The target is a rhodanese domain-containing protein from Bacteria candidate phyla.

Target sequence: MTRFKTAAALIGFPVLTLFCGDVSTISPAKALEMIKNPATYLVDVRSVAEYYLVGHPVQAYNIPLTFWNETRQDFEPNENFVRDIKERFRTNDVLAFICRSGGRSRRAAEEALKAGFAEVYNVDEGFEGEKDENGLRTVGGWRNRGLPYTYEINRDLIYRGSKAGGDSR

Starting nanobody, numbered sequentially along the chain: EVQLVESGGGLVQTGGSLRLSCTASGSTIGLYNLGWYRQVPGTQYELVAGIDVNGTTYYEDSVKGRFTISRDNAKNTLYLQMNSLKPEDTGMYYCAGISDTEDYESWGQGTQVTVSS

Here is the predicted structure of the unmutated complex.
């Protein structure tokens, strides 16, 4: 049972008691279906550059879990991630998180759950999927499965924080 | 890993043209989804134009018809041709790349474009 307590009300969750709570995992196709419901949103937690340059799911908001640090040549946490999601969504909204291949989005969903969002999901496989044996991203993922994605910038969906990638200077 | 260096910025009058170049070293740009970002004073970075590993391009609405992104894999160089420049195009222009195969980004140091009236 991955859907949980935050229904404070509680819950008859029969499975595992965790100190950090449980995150439900859904397929890309299920996520597309779910965001047709009211107050249900797809949140892409990849970097701003990934969202723009690699493309992104249609209707996905961009709120990065991590930022690229050019000086260190590595990603660093968005320390304001919870604030960023609460500025855009209410805690009774349903949020499905997606990233490149599922790792960052699982962590994002866990952070949102801890912050009081009642219903959160991790989109399995992510946008680009996993690497195959040759290092190419051909294994699953929103894009490889032919689900709708775009490079178009919808100003209502883009990240509006101060760190829009490239903050290495 | 790839290093990106921009050039071609400068001062130009309204209606003029500039061609920005972004030369890569350390890796081939054909493995990267690439783009040009700009930072206009007082604003966050915005994507101006992008080109993915398959050659699919994107342009921000305010530059469509005026700017053209292209790349030359043999010269390991990304270009931005900017025509019909306007004062609101003034800003620091950055080349950026996202590796198609690794969890890696690269950003250049920027080149200044100033469009005078």
């Amino acid at each position: 049972m991955t859907r949980f307590k935050t229904a404070a009300a509680l819950i008859g969750f029969p499975v595992l008691t965790l100190f950090c709570g449980d995150v439900s995992t859904i397929s890309p196709a299920k996520a597309l279906e779910m965001i047709k419901n009211p107050a249900t949103y797809l949140v892409d937690v990849r970097s701003v550059a990934e969202y723009y340059l690699v493309g992104h799911p249609v209707q996905a908001y961009n709120i990065p879990l991590t930022f690229w640090n050019e000086t260190r040549q590595d990603f660093e946490p968005n320390e304001n991630f919870v604030r960023d999601i609460k500025e855009r969504f209410r805690t009774n909204d349903v949020l499905a998180f997606i990233c490149r291949s599922g790792g960052r989005s699982r962590r994002a969903a866990e952070e949102a759950l801890k912050a009081g969002f009642a219903e959160v999901y991790n989109v399995d496989e992510g946008f680009e999927g996993e690497k195959d044996e040759n290092g190419l991203r051909t294994v699953g993922g929103w894009r490889n499965r032919g689900l709708p994605y775009t490079y178009e910038i919808n100003r209502d969906l883009i990240y509006r924080g101060s760190k829009a990638g490239g903050d290495s200077r | 890993e790839v290093q990106l260096v921009e050039s071609g910025g400068g001062l130009v009058q309204t209606g003029g043209s500039l061609r920005l170049s972004c030369t890569a070293s350390g890796s081939t740009i054909g493995l990267y989804n690439l783009g040009w970002y700009r930072q206009v004073p007082g604003t966050q970075y915005e994507l101006v134009a992008g080109i993915d590993v398959n050659g699919t391009t994107y342009y921000e609405d305010s530059v469509k018809g005026r700017f053209t992104i292209s790349r030359d894999n043999a010269k390991n160089t990304l270009y931005l041709q900017m025509n019909s420049l306007k004062p609101e195009d003034t800003g620091m222009y950055y080349c950026a790349g996202i590796s198609d195969t690794e969890d890696y980004e690269s950003w250049g140091q920027g080149t200044q474009v100033t469009v005078s009236s």

All structures and effects on binding described here are computed, not measured.

The first variant changes glycine 35 to proline and tyrosine 104 to serine. In the binder's CDR1, Gly35 only grazes target Leu53, while Tyr104 in CDR3 rests against target Trp68 and hydrogen-bonds to Gln73. In this binder, the pair sharply reduces predicted binding, so the starting sequence remains the working design. No reliable pose emerges, and this variant alone cannot separate the two mutations.

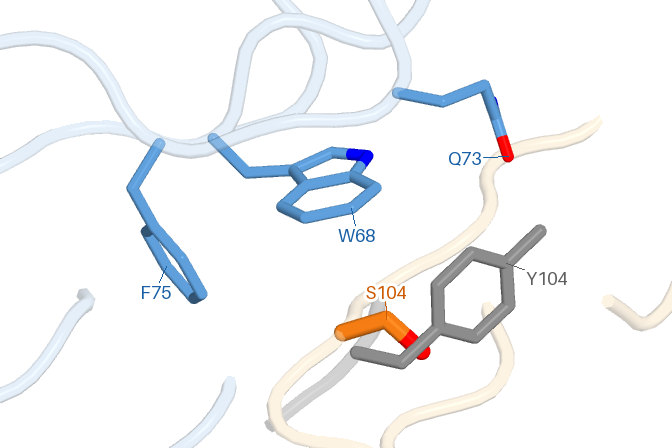
Tyrosine 104 to serine, overlaid on the earlier pose, with the old side chain gray, the new one orange, and target Trp68, Gln73 and Phe75 blue. Here and below, any dashes link polar atoms that lie close in one sampled model; the text follows the consensus of the predictions, so the two can differ.

Next comes tyrosine 58 to glycine, in CDR2. The ring lies against target Tyr151, Glu152 and Ile153. With this mutation, the binder is predicted to grip the target less well. Gly58 makes no lasting contact, and contacts in CDR1 and near CDR3 also disappear, suggesting that a side chain here helps steady the wider interface.

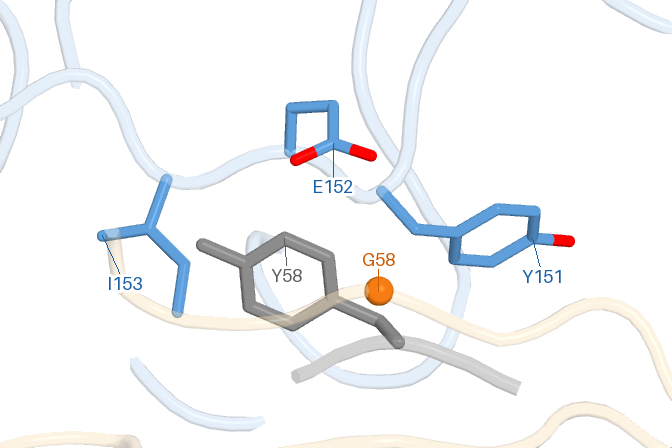
Tyrosine 58 to glycine, beside target Tyr151, Glu152 and Ile153.

Now consider glutamate 105 to isoleucine. This CDR3 glutamate hydrogen-bonds to target Ser47 and touches Trp68 and Phe75, but sits near the target's negatively charged Glu50. The mutation leaves a weaker predicted binder. Ile105 keeps both aromatic contacts and adds target Ala49, yet the Ser47 bond and two polar links elsewhere in CDR3 vanish. Its branched shape may suit the loop poorly.

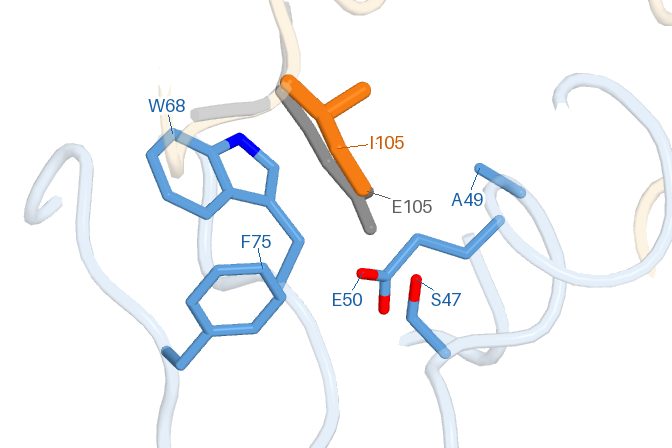
Glutamate 105 to isoleucine, among target Ser47, Ala49, Glu50, Trp68 and Phe75.

Another variant pairs isoleucine 98 to asparagine with serine 106 to glycine. Binder Ile98 nestles against target Ala49, Glu50, Leu53 and Val54, while Ser106 just brushes target Glu70. When you put both in, predicted affinity falls steeply, with no dependable pose. A polar amide on a largely nonpolar patch could be responsible, as could a looser CDR3 backbone.

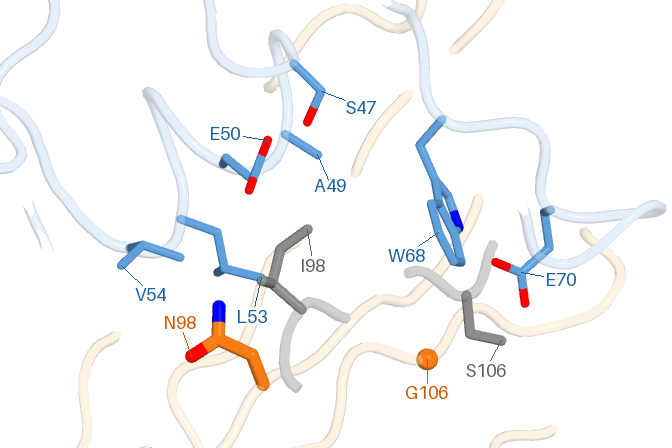
Isoleucine 98 to asparagine and serine 106 to glycine, with target Ala49, Glu50, Leu53, Val54 and Glu70.

Leucine 34 to asparagine alters a CDR1 residue that scarcely meets target Leu53. Predicted binding is down against the working design. Asn34 is just as peripheral, but binder Asn33 loses target Val54, and binder Glu102 loses its salt bridge to target Lys131. The leucine probably supports the nanobody's own fold.

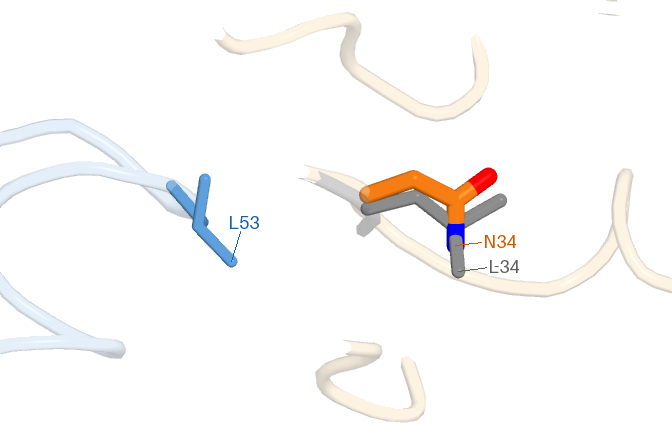
Leucine 34 to asparagine, near target Leu53.

Glycine 50 to lysine puts a long, charged side chain at a CDR2 position that only skims target Leu53. The computed verdict is a large loss. No convincing pose remains, plausibly because there is no room for lysine here.

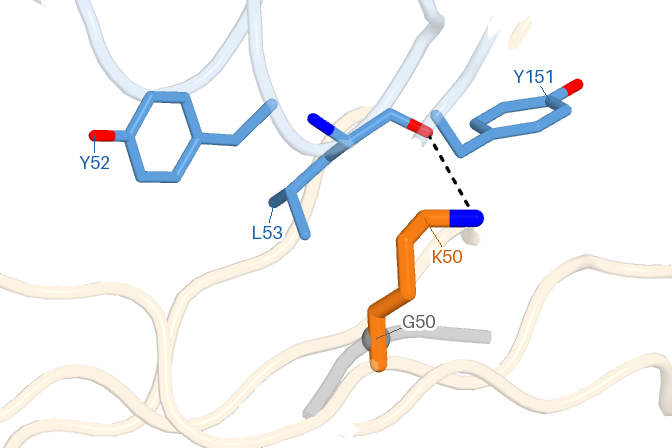
Glycine 50 to lysine, near target Tyr52, Leu53 and Tyr151.

In CDR3, take threonine 101 to aspartate together with aspartate 103 to glutamate. The Thr101 backbone hydrogen-bonds to target Lys131, and Asp103 forms salt bridges with target Arg100 and Arg137. In this binder, the pair greatly reduces predicted binding and yields no trustworthy pose. Extra negative charge is apparently not enough for this basic patch. Geometry may matter, though neither mutation is tested alone.

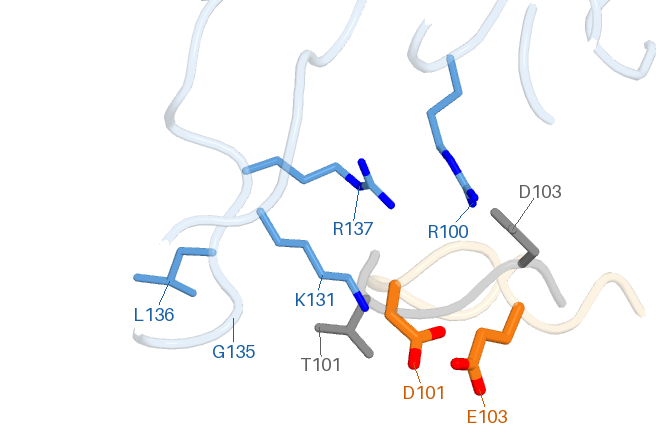
Threonine 101 to aspartate and aspartate 103 to glutamate, facing target Arg100, Lys131 and Arg137.

Glycine 35 to proline now appears by itself, at the edge of target Leu53. With it, the modelled grip is far worse, and the pose is again uncertain. Proline alone is therefore enough for a large loss, perhaps by distorting the binder's strand. The effect of serine at binder position 104 remains unknown.

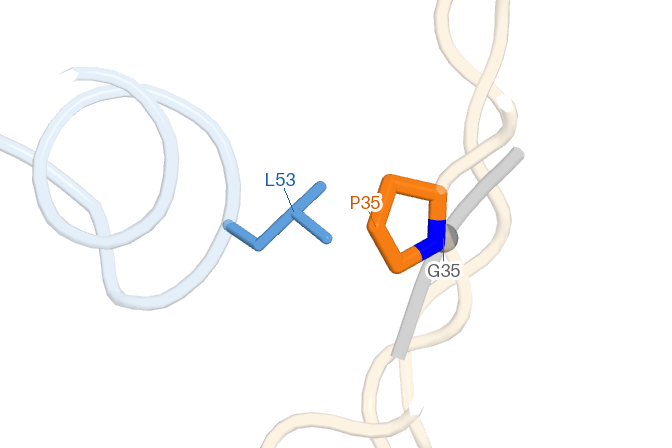
Glycine 35 to proline, near target Leu53.

Asparagine 33 to tyrosine enlarges a CDR1 residue that touches target Leu53 and Val54. The mutation leaves a stronger predicted binder, which becomes the working design. Tyr33 keeps both contacts and hydrogen-bonds to target Arg143, while binder Tyr58 gains a bond to the target's Leu53 backbone. A ring that covers nonpolar surface and reaches a polar partner seems to outweigh contacts lost with target Ile153 and Lys131.

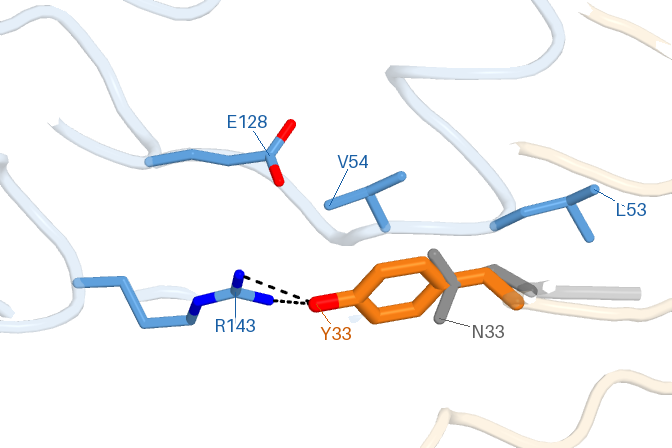
Asparagine 33 to tyrosine, with target Leu53, Val54, Glu128 and Arg143.

On this background, a variant combines aspartate 52 to leucine with isoleucine 98 to methionine. Asp52 in CDR2 touches and hydrogen-bonds to target Tyr151, and binder Ile98 covers the target helix from Ala49 to Val54. When you make both mutations, expected affinity drops sharply. Leu52 touches the tyrosine without bonding to it, and Met98 keeps target Ala49 and Glu50 but gives up Leu53 and Val54. Either loss could contribute.

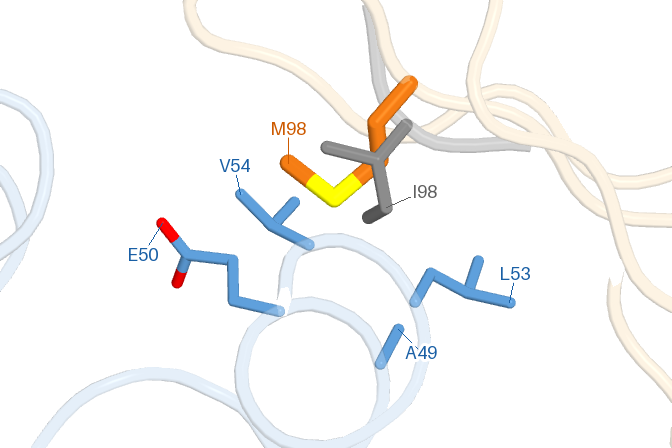
Isoleucine 98 to methionine, against target Ala49, Glu50, Leu53 and Val54.

Aspartate 103 to arginine reverses a binder charge that, in the working design, pairs with target Arg100. Computed binding goes down. Arg103 loses the salt bridge and lies against target Phe75 and Arg104, so an attraction has probably been traded for repulsion between arginines.

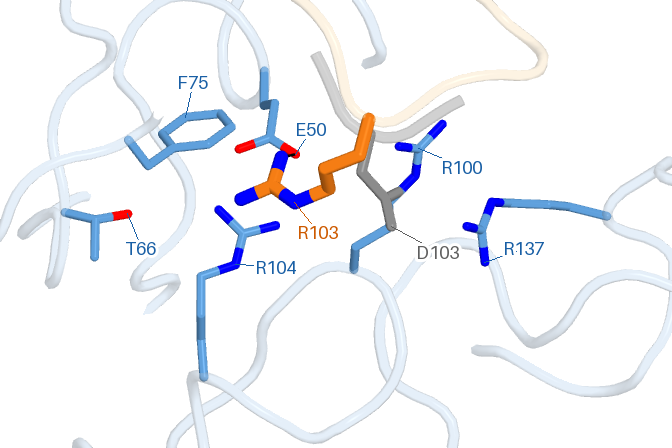
Aspartate 103 to arginine, among target Phe75, Arg100, Arg104 and Arg137.

Aspartate 52 to methionine revisits the binder residue that hydrogen-bonds to target Tyr151. The predicted verdict is a loss. Met52 touches target Leu53 and Tyr151, but the hydrogen bond is gone, as is the one from binder Tyr58 to the target backbone. Added nonpolar contact does not seem to repay them.

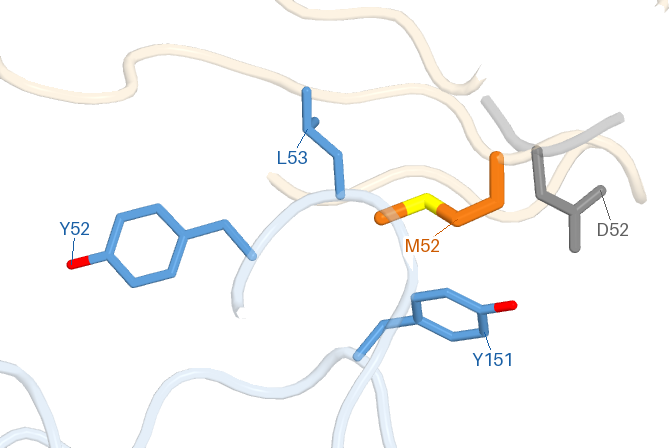
Aspartate 52 to methionine, beside target Tyr52, Leu53 and Tyr151.

Tyrosine 58 to glutamate replaces a ring that now leans on target Leu53 and Tyr151 and bonds to the Leu53 backbone. In this binder, the mutation strongly reduces predicted binding. Glu58 retains only the Tyr151 contact, and its charge may be costly against this largely nonpolar surface.

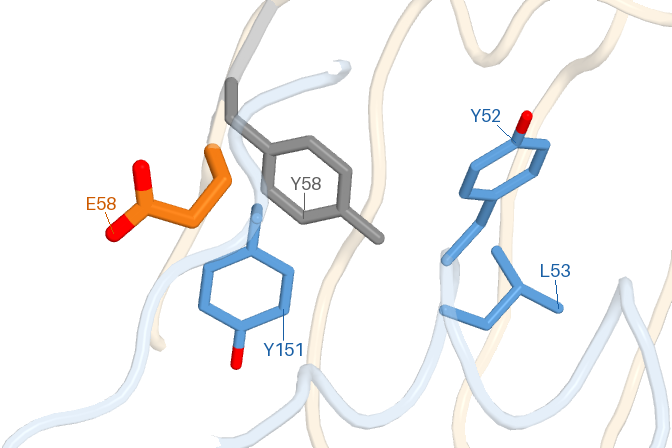
Tyrosine 58 to glutamate, with target Tyr52, Leu53 and Tyr151.

Tyrosine 58 to asparagine removes the same ring from target Leu53 and Tyr151. With it, the binder is predicted to grip better, and Asn58 joins Tyr33 in the working design. Asn58 touches only Tyr151, while binder Glu60 gains contact with target Ile153. Since glutamate at position 58 also touches Tyr151, that contact does not explain the gain. A compact, neutral side chain may offer the support that glycine lacks without glutamate's charge or tyrosine's bulk.

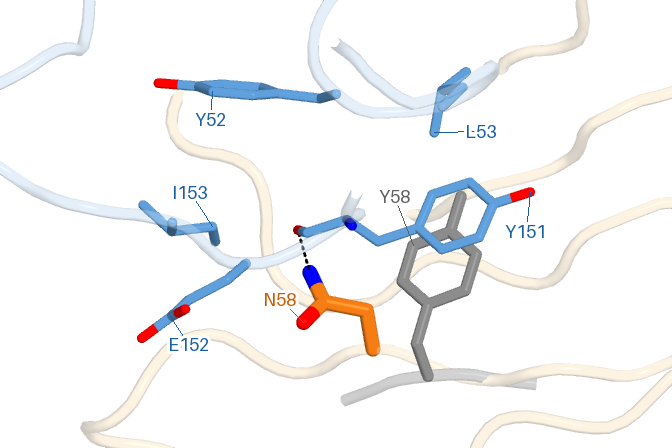
Tyrosine 58 to asparagine, with target Leu53, Tyr151, Glu152 and Ile153.

Isoleucine 98 to tryptophan adds bulk where the binder meets target Ala49, Glu50, Leu53 and Val54. It leaves a far weaker predicted binder. Trp98 reaches target Phe75 and Arg100 but abandons Ala49 and Leu53, and binder Asp103 loses a salt bridge to target Arg137. The ring is probably too large to sit where isoleucine does.

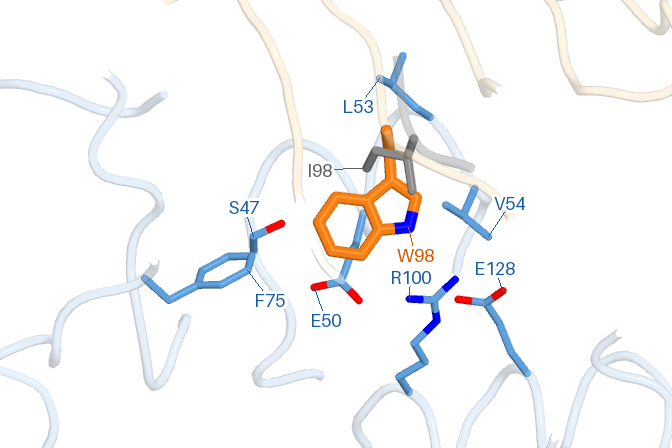
Isoleucine 98 to tryptophan, among target Glu50, Leu53, Val54, Phe75 and Arg100.

Now pair aspartate 100 to serine with glutamate 105 to methionine. Both binder residues face like charges: Asp100 lies near target Glu128, and Glu105 near target Glu50. Glu105 also bonds to target Ser47 and touches Trp68 and Phe75. When you introduce both mutations, predicted affinity rises, and both are kept. The backbones of binder Ser100 and Thr101 now hydrogen-bond to target Arg137, and binder Glu102 regains its salt bridge to target Lys131. Met105 gives up the Ser47 bond and rests on target Ala49, Trp68 and Phe75.

Relief of repulsion is a likely reason, though neither mutation can be credited alone. Isoleucine at 105 touches the same three residues and fares worse, so methionine's flexibility, the serine or the changed background may make the difference.

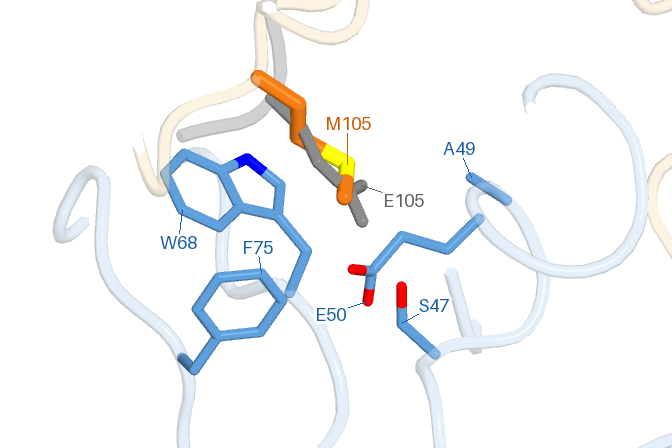
Glutamate 105 to methionine, among target Ser47, Ala49, Glu50, Trp68 and Phe75.

The best design overall carries Tyr33, Asn58, Ser100 and Met105. It is predicted to bind far better than the start, and its interface is modelled with confidence.

Final sequence: EVQLVESGGGLVQTGGSLRLSCTASGSTIGLYYLGWYRQVPGTQYELVAGIDVNGTTNYEDSVKGRFTISRDNAKNTLYLQMNSLKPEDTGMYYCAGISSTEDYMSWGQGTQVTVSS

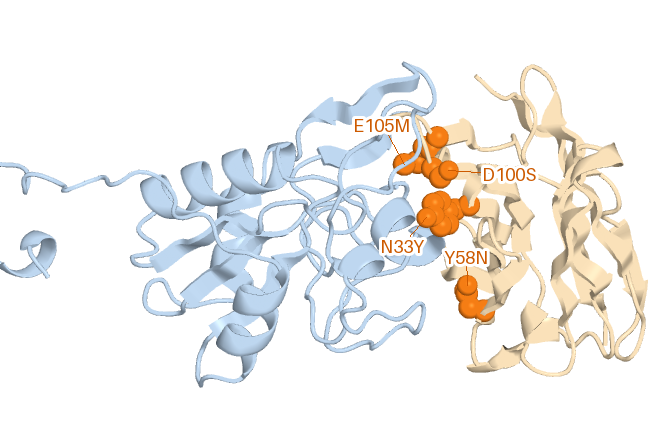
The final complex, with the target pale blue, the binder pale orange and side chains that differ from the start as orange spheres.

The predictions favor a binder that covers the target helix from Ala49 to Val54 with well-fitted nonpolar groups: isoleucine at 98, framework Tyr37 and Leu47, and a tyrosine at 33 that also reaches target Arg143. Beside target Tyr151, they favor a hydrogen-bonding aspartate at binder position 52 and a small, neutral asparagine at 58. In CDR3, they favor acids at 102 and 103, facing target Lys131, Arg100 and Arg137. Near the target's own acids they prefer the uncharged pair of serine at 100 and methionine at 105, the latter joining binder Tyr104 against target Trp68.

On the binder, they argue against proline at 35, lysine at 50 and asparagine at 34, although those positions hardly touch the target. They also disfavor a nonpolar residue at 52, glycine or glutamate at 58, tryptophan at 98, a positive charge at 103 and isoleucine at 105.